Editing a minibinder against a bacterial nitroreductase domain

The starting design is a three-helix, 66-residue minibinder that rests mostly against loops of its target, a bacterial nitroreductase domain-containing protein.

Target sequence: MNNEFIELIKTRHSVRSFSDEPIPADVLKTIAETAVYAPSAMNRQCWHFTVMTNRDEMAALAEALKKAGGLDERYCFYRPAALIIASADRDVAMGRDDCACALENIFLAAHALGVGSVWINQLRDFCDVPEVRALLHEYGVPDGHAVYGSAALGYAKKPPRITEKFTSNITYR

Starting design: GYEDLTRRERVWLRDILLNFDEAEDIGLLDSVFMEFEEAGFAGLVAEYARAYYRALRRRMEEEARR

Predicted starting complex, target first:
């Protein structure tokens, strides 16, 4: 049975090329707020979402990651208009799962509002490297949090490309 | 050759290579490549993808100089 919401889920896709157009503040606020409506284990809500729109700050974070991870000199986070960092208290067992649910809400909400998105993972692996951690602290990520993922957001430069989904990964009993 | 890939591996590889081709500059290409490496592909898919990336990046570097 098709409906507008099911079609939204089926058409959401990763966008890796963004225009320079900023996301209006009210649109970004709407997208970010959907994160806290995701399920969390026992409604614990151990998460924090840091919304960045300053391009110099995002570039500084990308630079720190390049150094920490030995990434190629031109690595750039895809140069998005905004980055939403999802973190959770590292002592809470389900924090990673909870953040993943929240990020999917962000991706779906972005798509519903015509905003492209992609998962940025490098912060998860390098969030404890001293230079990276110092920037995360400055930008408002709580000190006791691990980063479990982030969303790069922006208006797409290119039309979507259809990718094959393997519905054979579903078994009906 | 490609004949040694399963159907799913061919779908994966095609999608990976298209993601590389869609990168408009070296910064975007290197970002897509890091995403690919983190995904953890192995075997012929990874081998072919890495070879393609290196060739594409070299061509982009040459075009940027000229």

The binder's first helix runs along the target from Arg161 to Asn169. A loop follows, presenting binder Glu24 and Asp25 to target Lys157, Lys158 and Arg79. The second helix covers the target loop from Leu71 to Arg79 and reaches Arg16 and Gln122, while the third touches target Asp72 through binder Tyr53.

All structures and outcomes here come from computational prediction rather than measurement, and real binding may differ. Each trial edits the best design so far, the incumbent, and is compared with it.

Trial 1 combines p.Leu18Glu and p.Gly27Met, and the pair is predicted to be severely damaging. In the incumbent, binder Leu18 lies against target Arg161, and binder Gly27 grazes target Arg74, Tyr75, Cys76 and Arg79. The variant has no reliable placement. Methionine may crowd a spot where glycine needs almost no room, but the two edits cannot be separated.

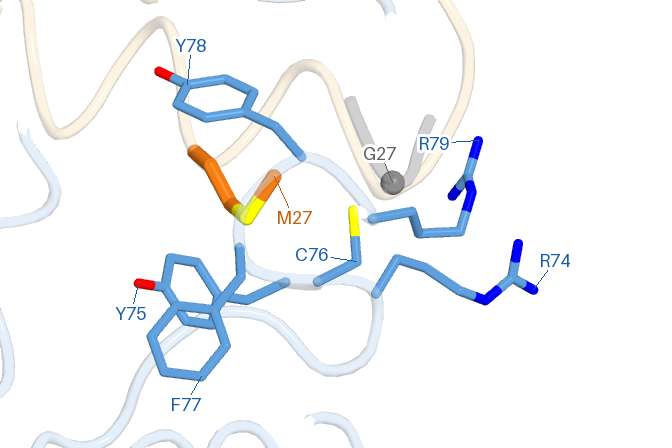
The p.Gly27Met edit, overlaid on the incumbent's pose beside target Arg74 to Arg79, with the old side chain gray, the new one orange and target residues blue. These views use one predicted model apiece and draw its polar contacts as dashes; the text goes by what most predictions agree on, which may be fewer bonds.

Trial 2, with p.Leu28Arg and p.Glu35Asp, is expected to give a much weaker binder. Binder Leu28 rests on target Tyr78 and Arg79, whereas arginine brings positive charge close to target Arg79 and Lys157. The shorter Asp35 still hydrogen bonds to target Tyr78 but loses the salt bridge to target Arg16. Both the repulsion and the lost pairing could contribute.

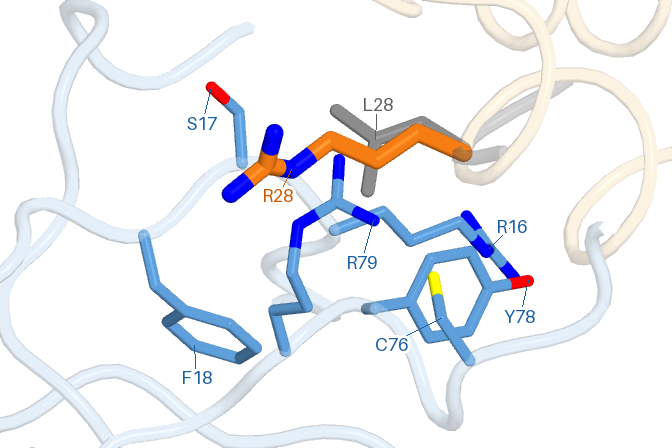
The p.Leu28Arg edit near target Arg16, Tyr78 and Arg79.

In trial 3, p.Leu28Phe and p.Asp30Leu together are expected to hurt badly. They replace the leucine lying on target Tyr78 and Arg79 and an aspartate uncomfortably near target Asp72. Removing that like charge seems reasonable, and the phenyl ring may be too bulky, but without a dependable model of the complex neither idea can be checked.

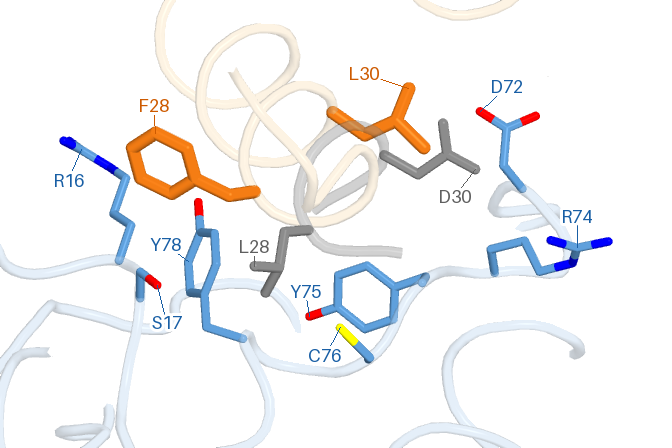
The p.Leu28Phe and p.Asp30Leu edits, overlaid on the incumbent's pose near target Asp72, Tyr75 and Tyr78.

Trial 4 makes p.Glu24Met alone, and a far weaker binder is expected. Binder Glu24 forms salt bridges with target Lys157 and Lys158. Methionine offers similar reach without the charge, and the variant finds no convincing pose, suggesting that these lysines need an acidic partner.

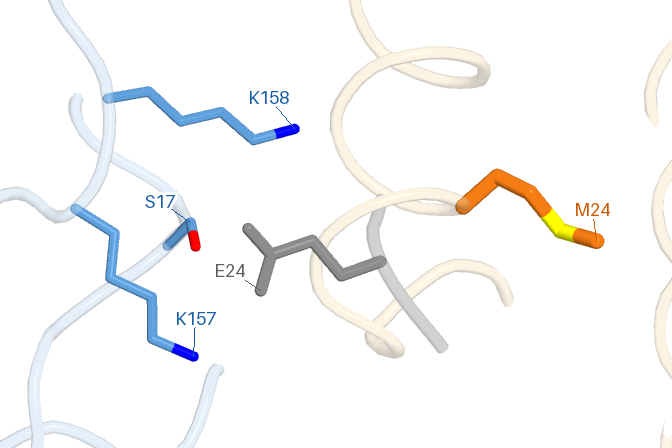
The p.Glu24Met edit, overlaid on the incumbent's pose near target Ser17, Lys157 and Lys158.

Trial 5 pairs p.Val11Ala with p.Glu38Gly, which is predicted to be tolerated, with essentially no change. Ala11 keeps valine's contact with target Phe166 but not with Glu164. Gly38 gives up the hydrogen bond and packing with target Gln122, and also removes a negative charge near target Asp125. Losses and relief may cancel. The incumbent stays.

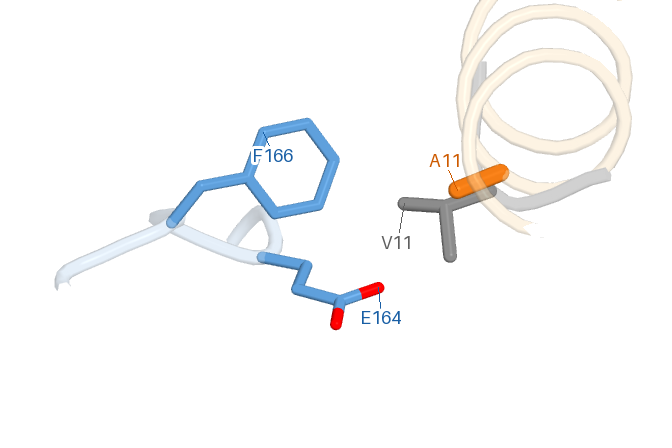
The p.Val11Ala edit beside target Glu164 and Phe166.

For trial 6, the edits are p.Leu18Phe and p.Glu24Asn, and the predicted damage is large. Phe18 lies on target Arg161 much as leucine does, but neutral Asn24 only brushes the target lysines that glutamate pairs with. Binder Arg57 gains a salt bridge to target Asp72, while binder Glu38 stops packing against target Gln122. Given trial 4, the missing charge at position 24 is the likelier cause.

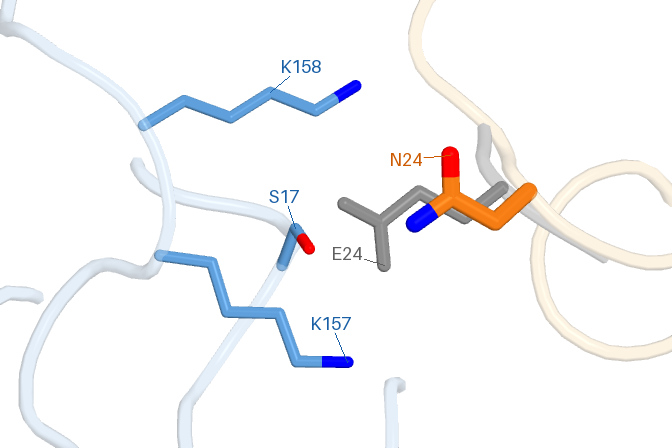
The p.Glu24Asn edit near target Ser17, Lys157 and Lys158.

Trial 7 introduces p.Arg8Glu and p.Glu22Val, which are expected to hurt greatly. Binder Arg8 lies across target Phe166 and hydrogen bonds to Ser168 and Asn169. Binder Glu22 forms a salt bridge with target Arg161 and a backbone hydrogen bond with Lys158. The variant cannot be placed with confidence, and disruption at either end of the first helix could be responsible.

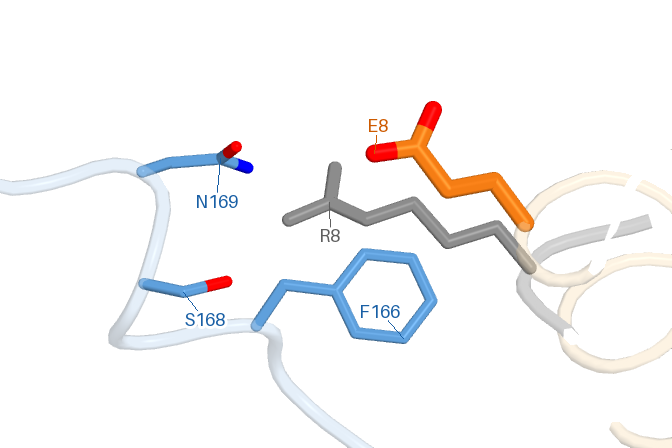
The p.Arg8Glu edit, overlaid on the incumbent's pose by target Phe166, Ser168 and Asn169.

With p.Glu35Ala, trial 8 is expected to yield a weaker binder. Alanine can make neither the salt bridge to target Arg16 nor the hydrogen bond to target Tyr78, and contacts around target Lys158 also shift. This lone edit suggests that a long acidic side chain is useful here, in line with trial 2.

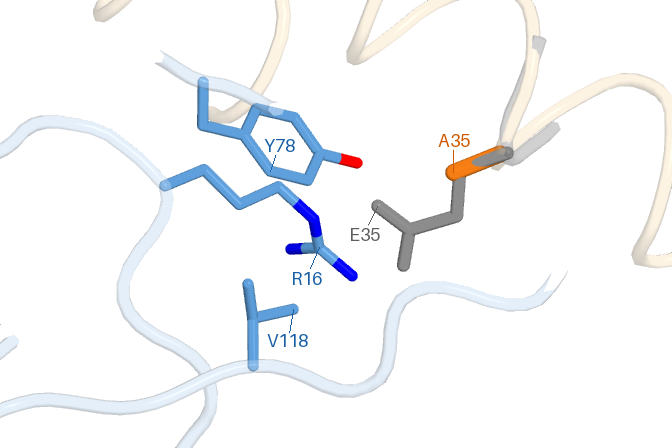
The p.Glu35Ala edit near target Arg16, Tyr78 and Val118.

Trial 9 brings together p.Asp30Val and p.Ala64Glu, and they are predicted to be advantageous. Val30 removes the like charge beside target Asp72 and fits against Asp72, Arg74 and Tyr75. In the third helix, Glu64 forms a salt bridge with target Arg74, where alanine has no lasting contact. Binder Arg57 also pairs with target Asp72, although binder Glu22 loses its backbone bond to target Lys158 and binder Met34 slips off target Gln122. Either edit could supply the gain, and both enter the incumbent.

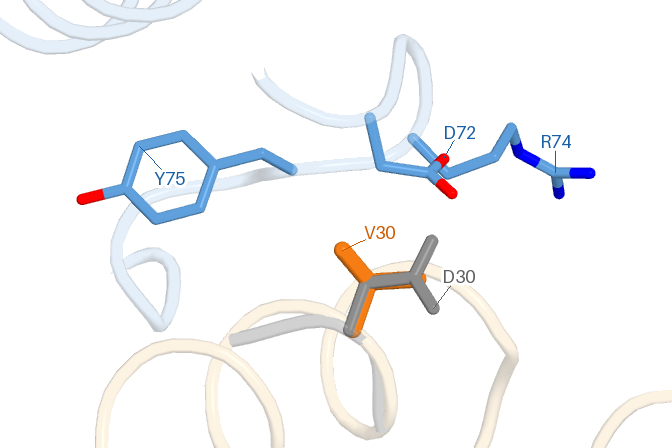
The p.Asp30Val edit against target Asp72, Arg74 and Tyr75.

The edit in trial 10, p.Ser31Asn, is expected to help. Binder Ser31 already hydrogen bonds to the backbone of target Cys76 and Phe77 and, through its own backbone, to target Tyr78. Asparagine keeps these bonds and extends the packing from Tyr75 and Tyr78 to Cys76 and Phe77, so it probably fills the loop better while staying polar. Binder Val32 regains a backbone bond to target Tyr78, and binder Met34 returns to target Gln122. The edit is carried forward.

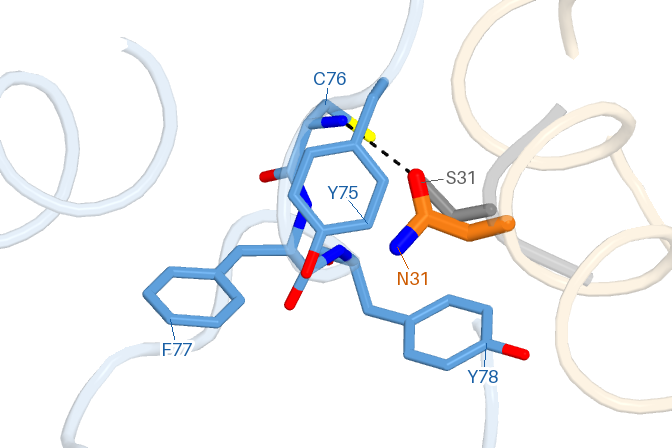
The p.Ser31Asn edit beside target Tyr75, Cys76, Phe77 and Tyr78.

Trial 11 applies p.Glu22Ser and p.Glu24Lys, and the result is expected to be a much weaker binder. In the incumbent, these glutamates pair with target Arg161 and Lys157, respectively. Serine drops one charge and lysine reverses the other, plausibly setting up repulsion from this basic stretch of the target. No trustworthy pose emerges.

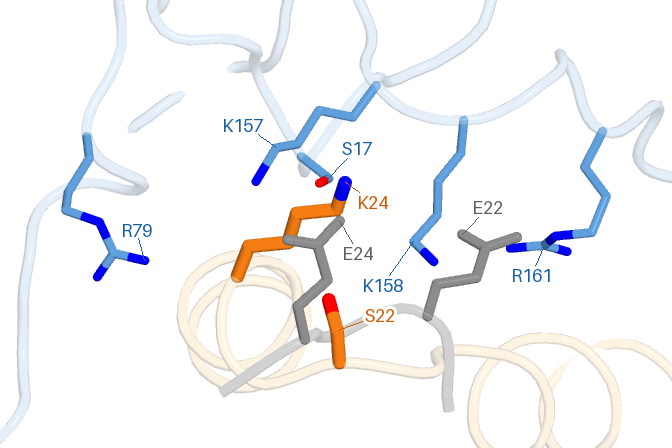
The p.Glu24Lys and p.Glu22Ser edits, overlaid on the incumbent's pose near target Lys157, Lys158 and Arg161.

In trial 12, p.Arg59Glu is predicted to be highly damaging. Binder Arg59, in the third helix, has no persistent contact with the target, yet reversing its charge leaves the binder without a credible placement. The interface contacts do not explain this, though an effect on the binder's own fold is possible.

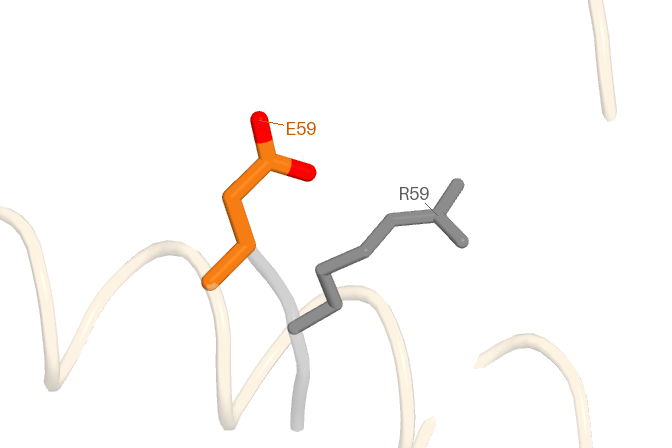
The p.Arg59Glu edit, overlaid on the incumbent's pose, with no target residue close enough to draw.

Trial 13 tests p.Glu38Leu, which is expected to hurt considerably. Binder Glu38 hydrogen bonds to target Gln122 while sitting near the like charge of Asp125. The leucine variant has no reliable pose. Glycine also lacks that bond and is tolerated in trial 5, so the trouble may be a bulky nonpolar group in polar surroundings.

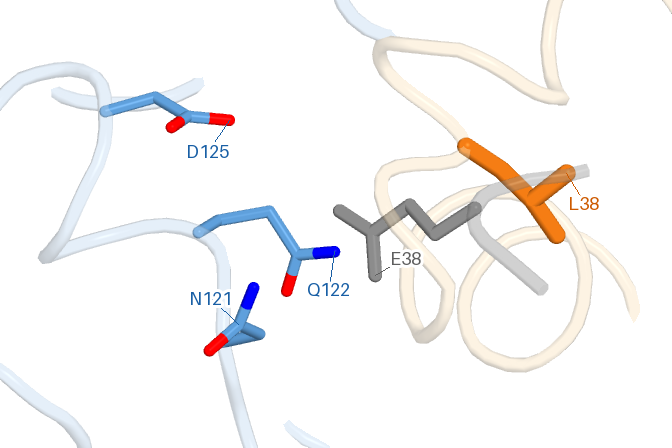
The p.Glu38Leu edit near target Asn121, Gln122 and Asp125.

From p.Leu18Asp and p.Met34Val in trial 14, a stronger binder is expected. Asp18 keeps leucine's packing on target Arg161 and adds a salt bridge to it. The smaller Val34 lets go of target Leu71 but stays on Tyr75 and Gln122. Binder Glu24 recovers its salt bridge to target Lys158, and binder Glu38 again rests on target Gln122. The added charge pair is a plausible reason, but it is not tested alone, and glutamate at position 18 belongs to the damaging pair in trial 1. Both edits join the incumbent.

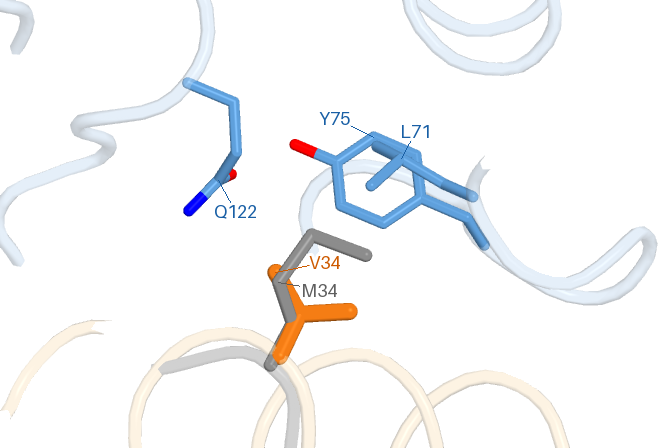
The p.Met34Val edit near target Leu71, Tyr75 and Gln122.

Trial 15 couples p.Asp25Leu with p.Glu38Asp, and the prediction is of severe damage. Leucine cannot reproduce the salt bridge between binder Asp25 and target Arg79. Aspartate at position 38 keeps a negative charge with less reach toward target Gln122. The variant's placement is too uncertain to show which matters more.

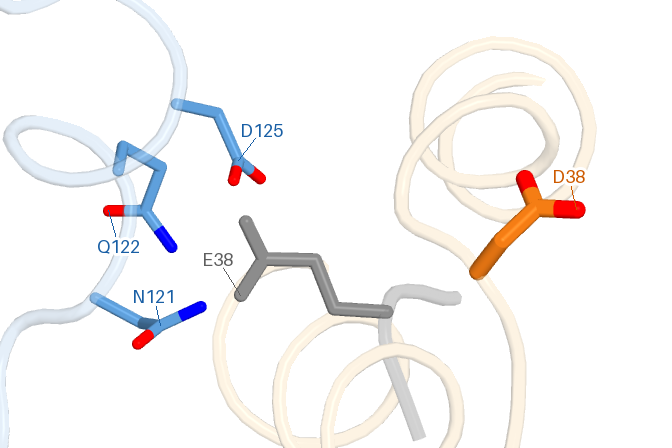
The p.Glu38Asp edit, overlaid on the incumbent's pose near target Asn121, Gln122 and Asp125.

Trial 16, carrying p.Ile26Val and p.Glu38Tyr, is expected to be a far weaker binder. Valine shortens the side chain that leans on target Arg74, while tyrosine puts a large ring where glutamate meets target Gln122. No dependable pose results. Trouble with bulk at position 38 would agree with trial 13, though the valine may share the cost.

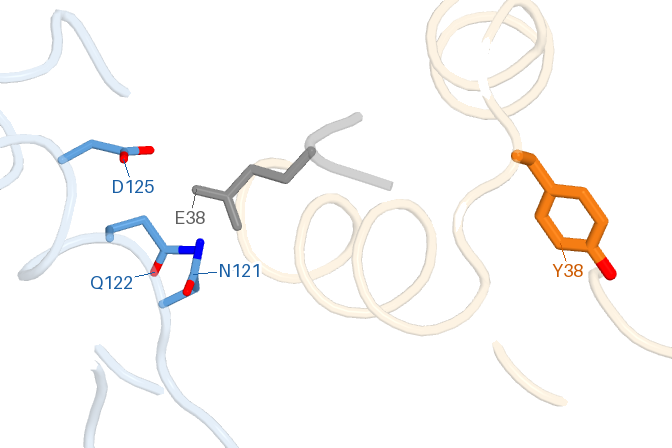
The p.Glu38Tyr edit, overlaid on the incumbent's pose near target Asn121, Gln122 and Asp125.

In trial 17, p.Glu24Asn by itself is expected to hurt substantially. Glutamate's packing and salt bridges with target Lys157 and Lys158 disappear, and asparagine makes no lasting contact. Farther away, binder Glu64 loses its pairing with target Arg74, and binder Arg57 comes close to that same positive residue. A polar side chain apparently cannot stand in for the acid at position 24.

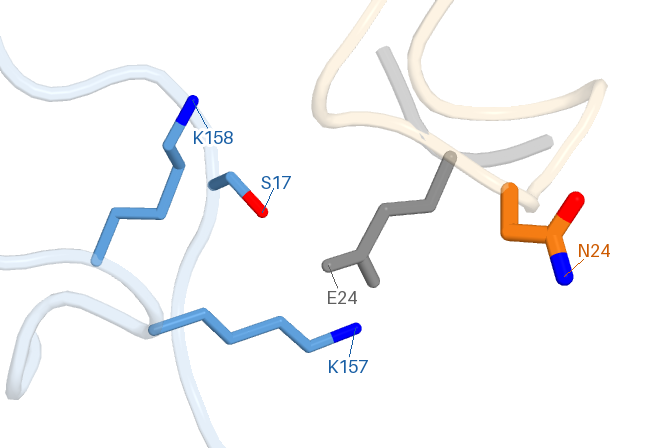
The p.Glu24Asn edit near target Ser17, Lys157 and Lys158.

Trial 18 makes p.Asn31Leu and p.Val32Ile, a combination predicted to be very damaging. Leu31 still touches target Tyr75, Phe77 and Tyr78 but loses asparagine's hydrogen bonds to the loop. Ile32 adds packing on target Arg16 and loses the backbone bond to Tyr78. Binder Glu35 leaves target Arg16 and Tyr78 for Gln122, and binder Glu24 loses its salt bridge to target Lys158. Nonpolar contact seems a poor exchange for this polar network, though neither edit is isolated.

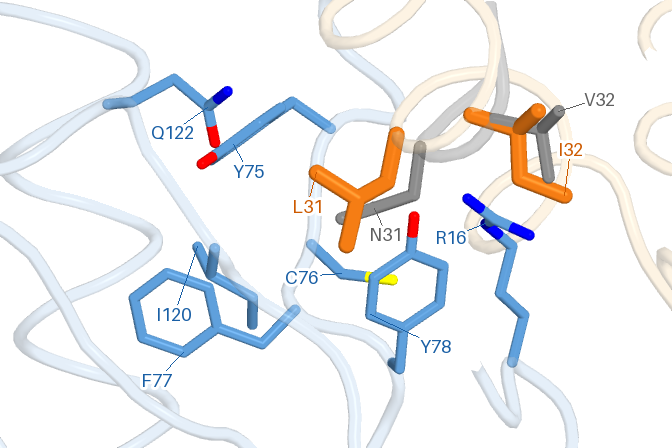
The p.Asn31Leu and p.Val32Ile edits near target Arg16, Tyr75 to Tyr78 and Gln122.

The best design overall is the incumbent from trial 14, carrying p.Leu18Asp, p.Asp30Val, p.Ser31Asn, p.Met34Val and p.Ala64Glu. It is expected to be a much stronger binder than the starting design, and its interface is modelled with confidence.

Final design: GYEDLTRRERVWLRDILDNFDEAEDIGLLVNVFVEFEEAGFAGLVAEYARAYYRALRRRMEEEERR

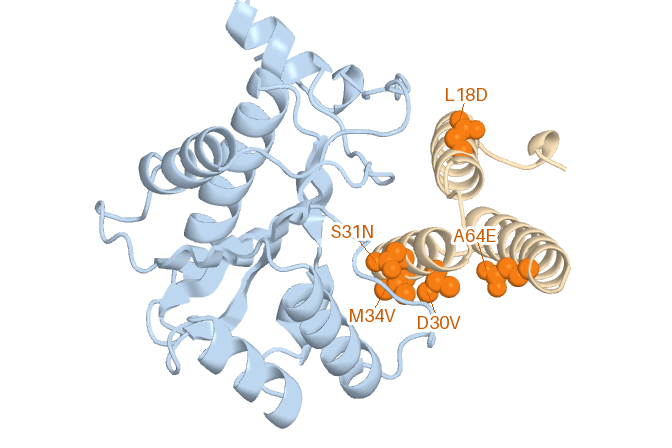
The whole final complex, with the target pale blue, the binder pale orange and side chains that differ from the start as orange spheres.

The predictions favor a binder that meets this target's basic residues with well-placed acids. The clearest cases are binder Glu24 against target Lys157 and Lys158, and binder Glu35 against target Arg16 and Tyr78. With less direct evidence, they favor binder Asp15, Asp18 and Glu22 around target Arg161, Asp25 at target Arg79, and Glu64 at target Arg74.

Along the target loop from Asp72 to Arg79, the preferred design has asparagine at binder position 31 to bond with the backbone, surrounded by modest nonpolar side chains: Ile26, Leu28, Val30, Val32 and Val34. It also retains binder Arg8, Val11 and Trp12 on target Phe166, although position 11 appears to accept alanine.

The predictions argue against neutralizing position 24, shortening Glu35, placing leucine at 38 and reversing the charge of Arg59. Paired edits add more tentative warnings against bulk at binder positions 27, 28 and 38, positive charge at 24 or 28, and a nonpolar side chain at 31.